# Variants of a minibinder against the bacterial glycine cleavage system H protein

The binder covers a surface of the bacterial glycine cleavage system H protein that is formed mainly by strands, together with adjoining loops and part of a helix. Nonpolar side chains on this surface lie among several acidic residues and a few lysines. The structures and binding outcomes described here all come from computational prediction, not from measurement.

Target sequence: MSAVPENLKYSEDHEWVKIEDNVAIIGITMHAAESLGDIVYIDVDSLGKDLKQFEKFGEIESVKAVSDLFVPVSGKVVEINEELTNNPEYVNEDCYEKGWIIKLEVENSNDLEKLLGSSDYEKII

Starting binder sequence: PEKLRASQPLPGNFVLQVMIEADEPEIYRQLQRARKGEISLEELARIARARGHRARLTVIERVRL

Backbone model:
């Protein structure tokens, strides 16, 4: 069973969101990481860009598949996890902590209303 | 040596992925050309191999989870 922490919000694209003040920390869920397999590369070229809710912010590659990554909320990409350049396996090993991918300065807190809580996310995986 | 990676789209839902084991400035320069679409990943792999580096090309699937 894939863990789904109760203190996070989720998108239907399998990204999780942790809000700290005005900053959204974003990564992929354990379910998504398990579905992709061993993560080998993450390509984020959106640093400094303003993105709309559910817009693509990058790509994630595994040994068997590539998937687009989508922001669960609108905002400006303010940080990329540079540890993933040399340690992409953190996404498999610790997706909710060391495996975070971007930090985003939230544009509109109302975007959280379209996201899923943990129990609703569990219903779709 | 470092493991360097890049990918380029293929027809359909497929993606060509390269992995090169190298730590040489020329390979980094050619990698950037490939990422910009200036050379193919096949050409990048050929260049790396001619310079004595291991290069592997793999076809993988683009998916929507």
């Amino acid at each position: 069973m894939s863990a789904v922490p109760e203190n996070l919000k989720y998108s239907e694209d399998h990204e999780w969101v942790k809000i700290e003040d005005n900053v959204a920390i974003i990564g992929i869920t354990m379910h998504a990481a398990e579905s992709l397999g061993d993560i080998v590369y993450i390509d984020v070229d959106s640093l400094g860009k303003d993105l709309k809710q559910f817009e693509k912010f990058g790509e994630i590659e595994s040994v068997k598949a590539v998937s687009d990554l989508f922001v669960p909320v609108s905002g400006k990409v303010v940080e990329i996890n540079e540890e993933l350049t040399n340690n992409p396996e953190y996404v498999n090993e610790d997706c909710y902590e060391k495996g975070w991918i971007i930090k985003l300065e939230v544009e509109n807190s109302n975007d959280l209303e379209k996201l899923l809580g943990s129990s609703d996310y569990e219903k779709i995986i | 040596p470092e493991k360097l990676r890049a990918s380029q789209p293929l027809p359909g839902n497929f993606v060509l992925q390269v992995m090169i084991e190298a730590d040489e400035p020329e390979i980094y320069r050619q990698l950037q050309r490939a990422r910009k679409g200036e050379i193919s990943l096949e050409e990048l792999a050929r260049i790396a191999r001619a310079r004595g580096h291991r290069a592997r090309l793999t076809v993988i699937e683009r998916v929507r989870l």

The 65-residue binder meets the target with three strands and its C-terminal loop. Each mutant is made from, and compared with, the best design so far, called the incumbent.

## 1. Arg62 to Ala

Replacing binder Arg62 with Ala is predicted to diminish binding. This loop arginine forms salt bridges with target Glu59 and Asp68, despite lying near target Lys56. The mutant cannot be placed reliably on the target, suggesting that the bridges outweigh any repulsion from the lysine.

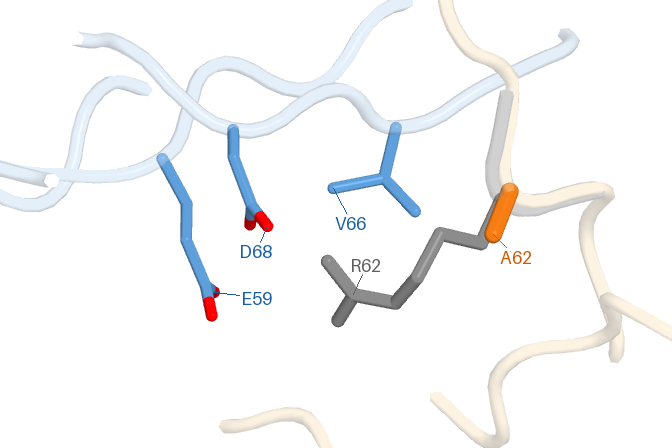
Binder Arg62 to Ala, with the old side chain in gray, the new one in orange, and target Glu59, Val66 and Asp68 in blue. Throughout, dashed lines are the polar contacts of just the one model drawn; a bond that most other predictions lack is treated as absent in the text.

## 2. Leu65 to Tyr

At the binder's C-terminus, Leu65 to Tyr diminishes predicted binding. Leucine rests against Ala32 and Leu36 of a target helix, whereas the mutant has no dependable bound arrangement. The larger, hydroxyl-bearing ring may fit this nonpolar patch poorly.

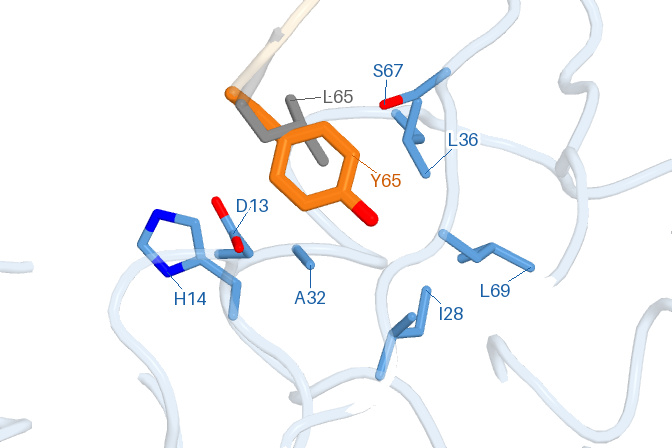
Binder Leu65 to Tyr among target residues including His14, Ala32 and Leu36.

## 3. Arg64 to Lys

The loop replacement Arg64 to Lys leaves predicted binding about the same and is not retained. Arginine forms a salt bridge with target Asp13 and lies against target Phe70, while lysine makes no persistent contact. These interactions appear dispensable, at least when the positive charge remains.

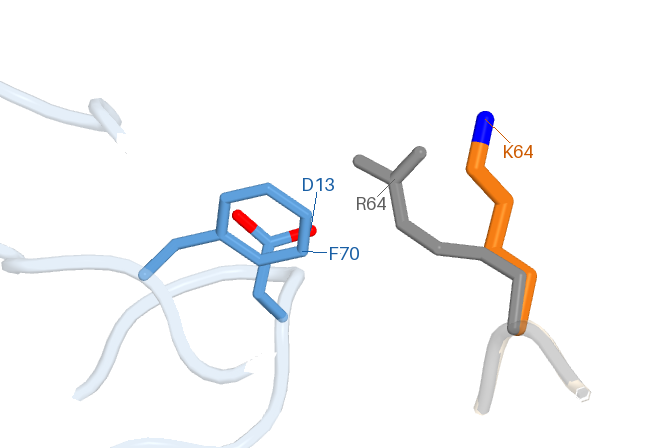
Binder Arg64 to Lys, with target Asp13 and Phe70.

## 4. Gln17 to Asn

Gln17 to Asn, in the binder's second strand, has little effect on computed binding, and the incumbent stands. Both amides hydrogen-bond to target Glu61. Binder Ser7 loses its bond to that glutamate, but binder Arg5 gains a salt bridge to it and a contact with target Tyr41, while binder Arg62 reaches target Val66. These shifts may offset one another.

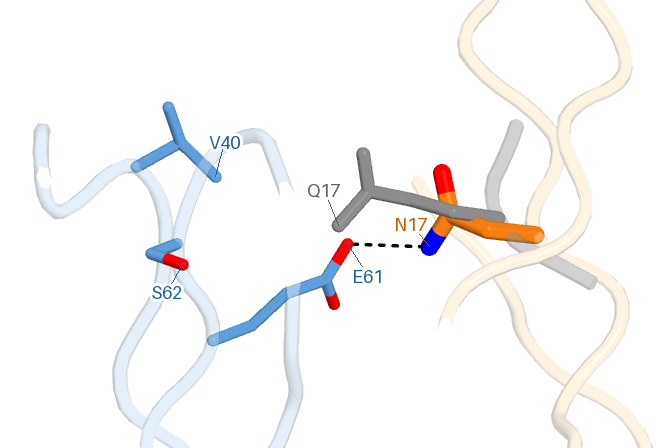
Binder Gln17 to Asn, with target Val40, Glu61 and Ser62.

## 5. Arg5 to Tyr

Arg5 to Tyr, in the binder's first strand, is predicted to boost binding greatly, and this mutant becomes the incumbent. Arginine contacts target Val40, whereas tyrosine covers both Val40 and Val63 of the target. An aromatic ring plausibly suits these valines better than a flexible, charged chain. Elsewhere, binder Arg35 gains contact with target Tyr41, and binder Ile60 loses contact with target Val66.

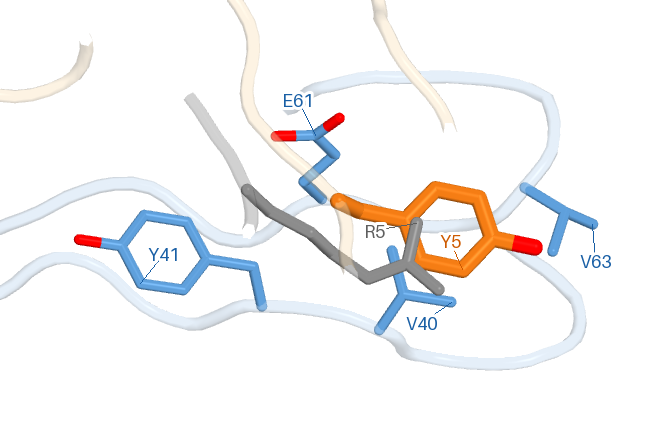
Binder Arg5 to Tyr, with target Val40, Tyr41, Glu61 and Val63.

## 6. Ala6 to Lys and Arg35 to Val

Together, binder replacements Ala6 to Lys and Arg35 to Val are predicted to diminish binding. Ala6, in the first strand, only grazes target Glu61, while Arg35, in the first helix, leans on target Tyr41. Neither new side chain holds a target contact, although binder Ile60 regains target Val66. Either replacement could account for the loss.

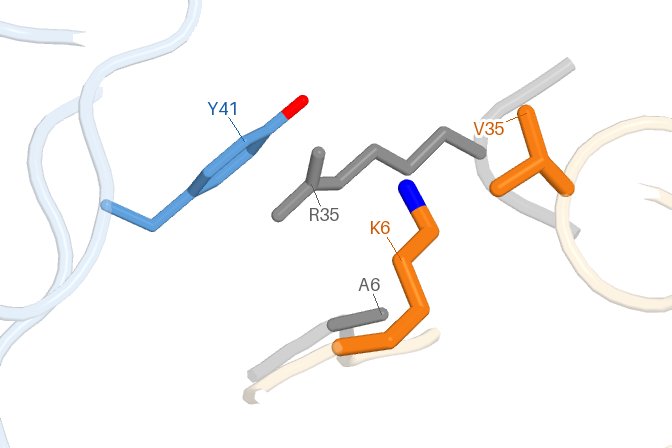
Binder Ala6 to Lys and Arg35 to Val, with target Tyr41.

## 7. Ala6 to Leu

Changing binder Ala6 to Leu diminishes modelled binding. Alanine's marginal contact with target Glu61 gives way to no lasting contact, which explains little. A preference for a small residue here would also fit the lysine-containing mutant.

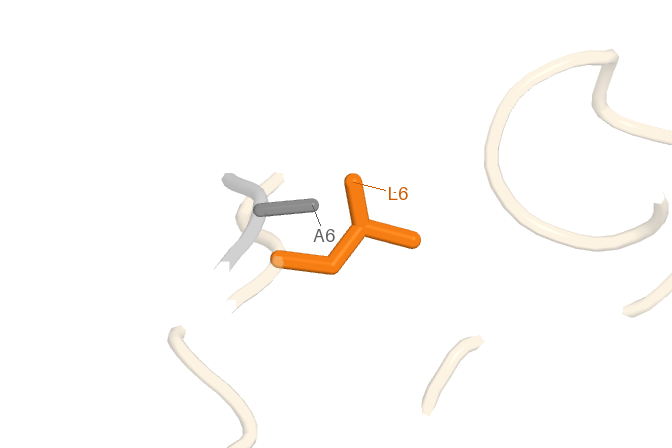
Binder Ala6 to Leu, with no target residue near enough to draw.

## 8. Tyr5 to His

With binder Tyr5 changed to His, predicted binding is essentially unchanged, so tyrosine stays. Histidine leaves target Val40 and Val63 to lie against target Tyr41 and Glu61, hydrogen-bonding to the latter. Binder Met19 now covers Val40, and binder Ile60 adds contacts with target Glu61 and Val66. Binder Arg35 loses Tyr41, and binder Val63 loses its backbone hydrogen bond to target Ser67. A different ring thus seems to serve equally well through different partners.

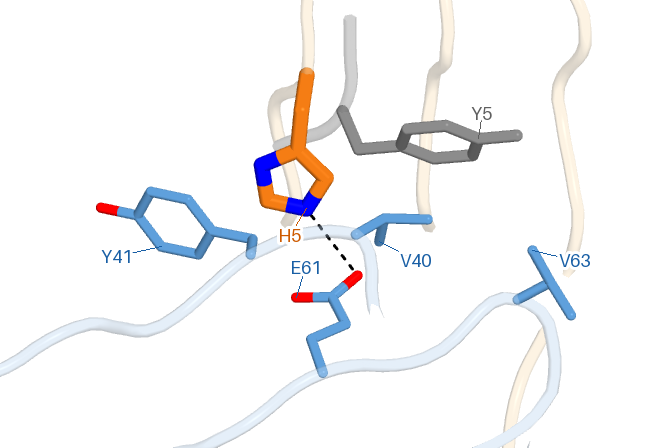
Binder Tyr5 to His, with target Val40, Tyr41, Glu61 and Val63.

## 9. Arg35 to Phe and Arg62 to Pro

Combining Arg35 to Phe with Arg62 to Pro in the binder is predicted to diminish binding sharply. In the incumbent, Arg35 contacts target Tyr41 and Arg62 pairs with target Glu59 and Asp68; the mutant finds no convincing placement. Proline cannot form those salt bridges and may distort the loop. That reading agrees with the alanine mutant, although Phe35 may also contribute.

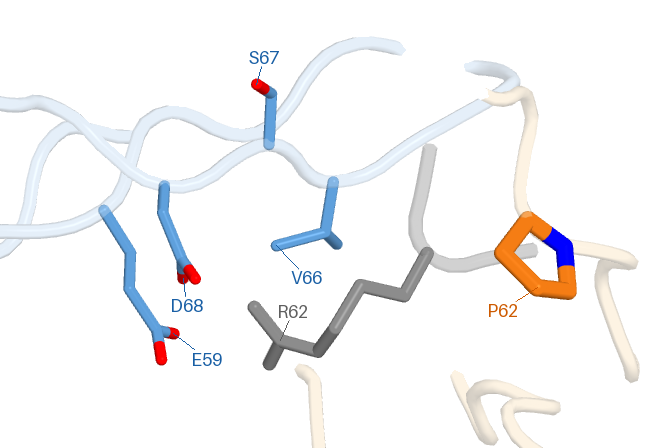
Binder Arg62 to Pro, overlaid on the earlier design's pose, with target Glu59, Val66, Ser67 and Asp68.

## 10. Gln17 to Glu and Ile60 to Leu

The binder pair Gln17 to Glu and Ile60 to Leu greatly diminishes predicted binding. Glutamine hydrogen-bonds to target Glu61 and the backbone of target Ser62, whereas glutamate sets a like charge beside Glu61. In the third strand, Leu60 keeps isoleucine's contacts with target Lys64 and Ala65 and adds Val66. Binder Tyr5 shifts from target Val63 to Tyr41. Charge repulsion is the likeliest cause, though neither replacement is tested alone.

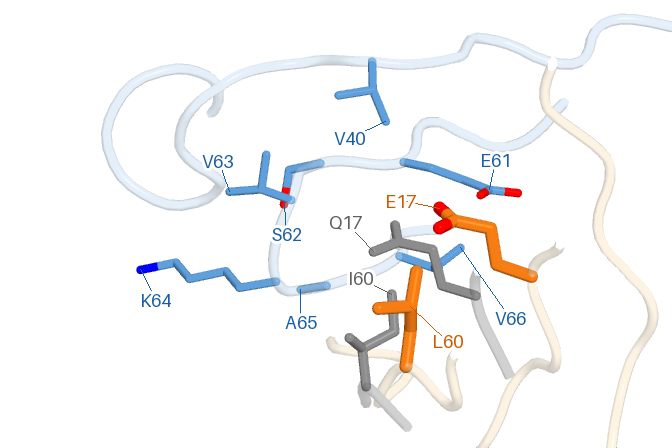
Binder Gln17 to Glu and Ile60 to Leu, with target residues including Glu61, Ser62, Lys64, Ala65 and Val66.

## 11. Tyr5 to Val and Ile60 to His

When binder Tyr5 to Val accompanies Ile60 to His, computed binding diminishes steeply. Tyrosine spans target Val40 and Val63, and isoleucine lies against target Lys64 and Ala65, but the mutant's position is too uncertain to assign contacts. Valine's shorter reach, histidine's polarity or both may undermine this packing.

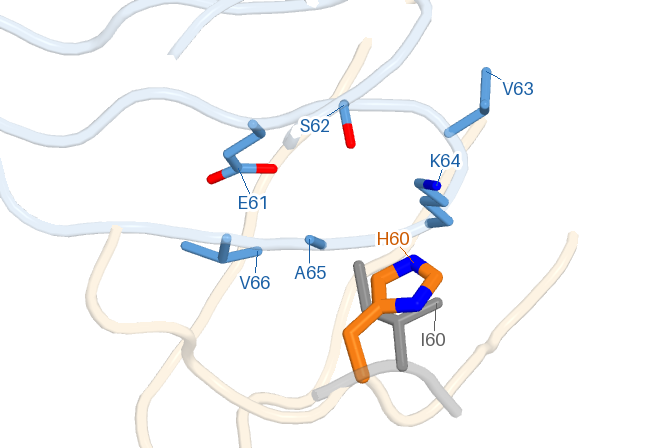
Binder Ile60 to His, with target residues Glu61 through Val66.

## 12. Arg35 to His and Ile60 to Lys

Binder replacements Arg35 to His and Ile60 to Lys are jointly predicted to diminish binding by a wide margin. The original residues contact target Tyr41 and target Lys64 and Ala65, respectively, and no reliable complex emerges for the mutant. Lysine may be repelled by target Lys64, but its effect cannot be separated from that of His35.

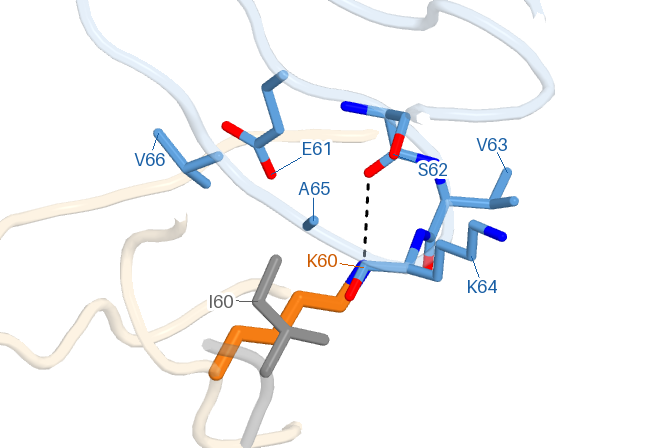
Binder Ile60 to Lys, with target residues Glu61 through Val66.

## 13. Val15 to Met and Glu61 to Pro

Val15 to Met and Glu61 to Pro, in the binder's second and third strands, are predicted to boost binding, and both enter the incumbent. Methionine contacts target Val66 as valine does, and proline preserves the backbone hydrogen bond to that same residue. With the partners unchanged, the cause is uncertain. Methionine may pack more fully, while proline may stiffen the backbone or help by removing a negative charge near an acidic surface.

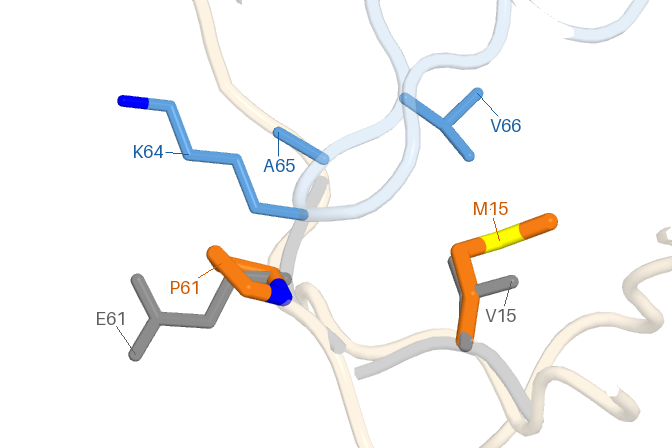
Binder Val15 to Met and Glu61 to Pro, with target Lys64, Ala65 and Val66.

## 14. Phe14 to Leu

Phe14 to Leu, in the binder's second strand, is roughly neutral for predicted binding and is not carried forward. Neither side chain engages the target consistently. The backbone of binder Leu65 gains a hydrogen bond to target His14, without evident benefit.

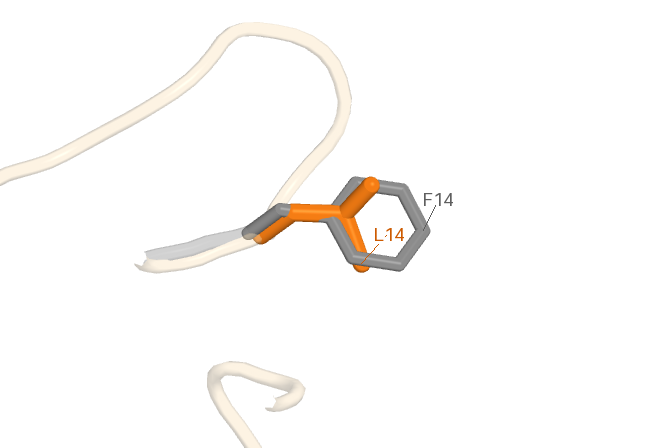
Binder Phe14 to Leu, with no target residue close enough to show.

## 15. Val63 to Glu

In the binder's C-terminal loop, Val63 to Glu is predicted to diminish binding severely. Both residues lie against target Ala65 and make backbone hydrogen bonds to target Val66 and Ser67, so lost contacts do not explain the result. One possibility is the cost of partly burying a carboxylate in nonpolar surroundings.

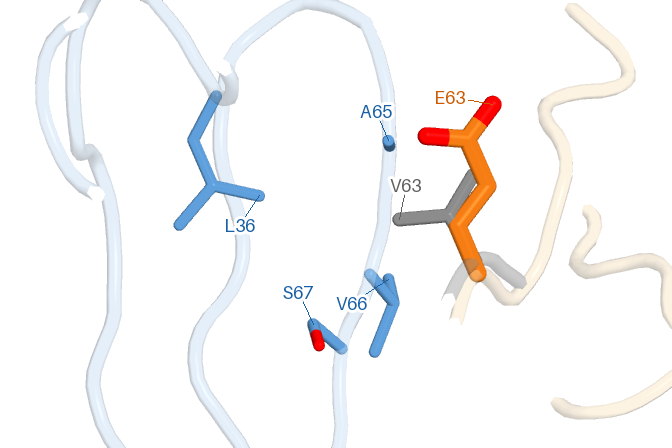
Binder Val63 to Glu, with target Leu36, Ala65, Val66 and Ser67.

## 16. Leu41 to Val

Leu41 to Val, in the binder's second helix, boosts predicted binding and joins the incumbent. Neither residue has a stable target contact. Binder Leu65 gains a backbone hydrogen bond to target His14, but the same bond appears without benefit in the Phe14 to Leu mutant. The contacts therefore leave the gain unexplained, and an effect on the binder's own packing is possible.

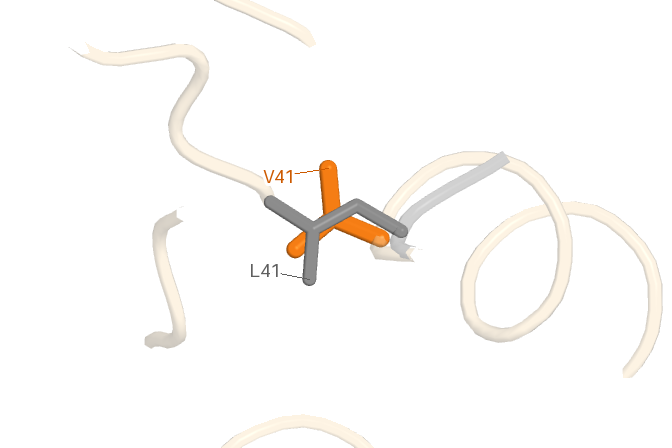
Binder Leu41 to Val, with no target residue within drawing range.

## The best design and what the target favors

The Leu41 to Val mutant is the best design overall, and it also carries Arg5 to Tyr, Val15 to Met and Glu61 to Pro. It is predicted to bind far better than the starting binder, with a confidently modelled interface.

Final binder sequence: PEKLYASQPLPGNFMLQVMIEADEPEIYRQLQRARKGEISVEELARIARARGHRARLTVIPRVRL

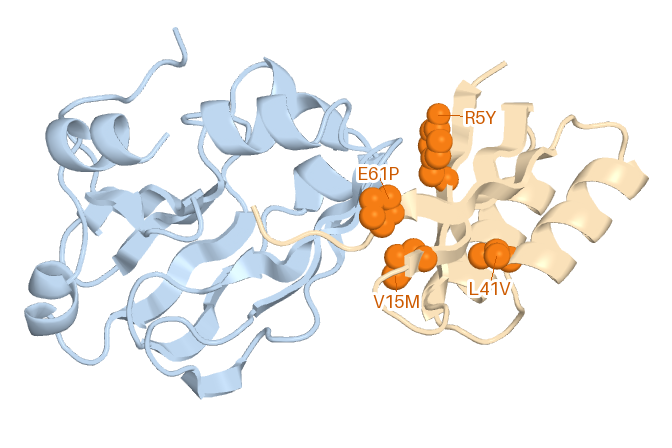
The final complex, with the target in pale blue, the binder in pale orange and the side chains that differ from the start as orange spheres.

The predictions favor a binder whose backbone at positions 61 and 63 pairs with target Val66, with nonpolar packing around it. Binder Ile60 and Val63 lie against target Ala65, binder Met15 against target Val66, and binder Leu65 against the target helix. Met15 and Pro61 are supported only as a pair, and Val41 appears to help indirectly. Binder position 5 favors an aromatic ring, either tyrosine or histidine.

The target's acidic residues favor complementary partners: arginine at binder position 62 for Glu59 and Asp68, and a neutral amide at binder position 17 for Glu61. Binder position 64 accepts arginine or lysine.

In the binder, the predictions argue against glutamate at 63, tyrosine at 65, alanine at 62 and leucine at 6. Paired replacements also caution, less conclusively, against an acid at 17, proline at 62 and a polar or positively charged side chain at 60.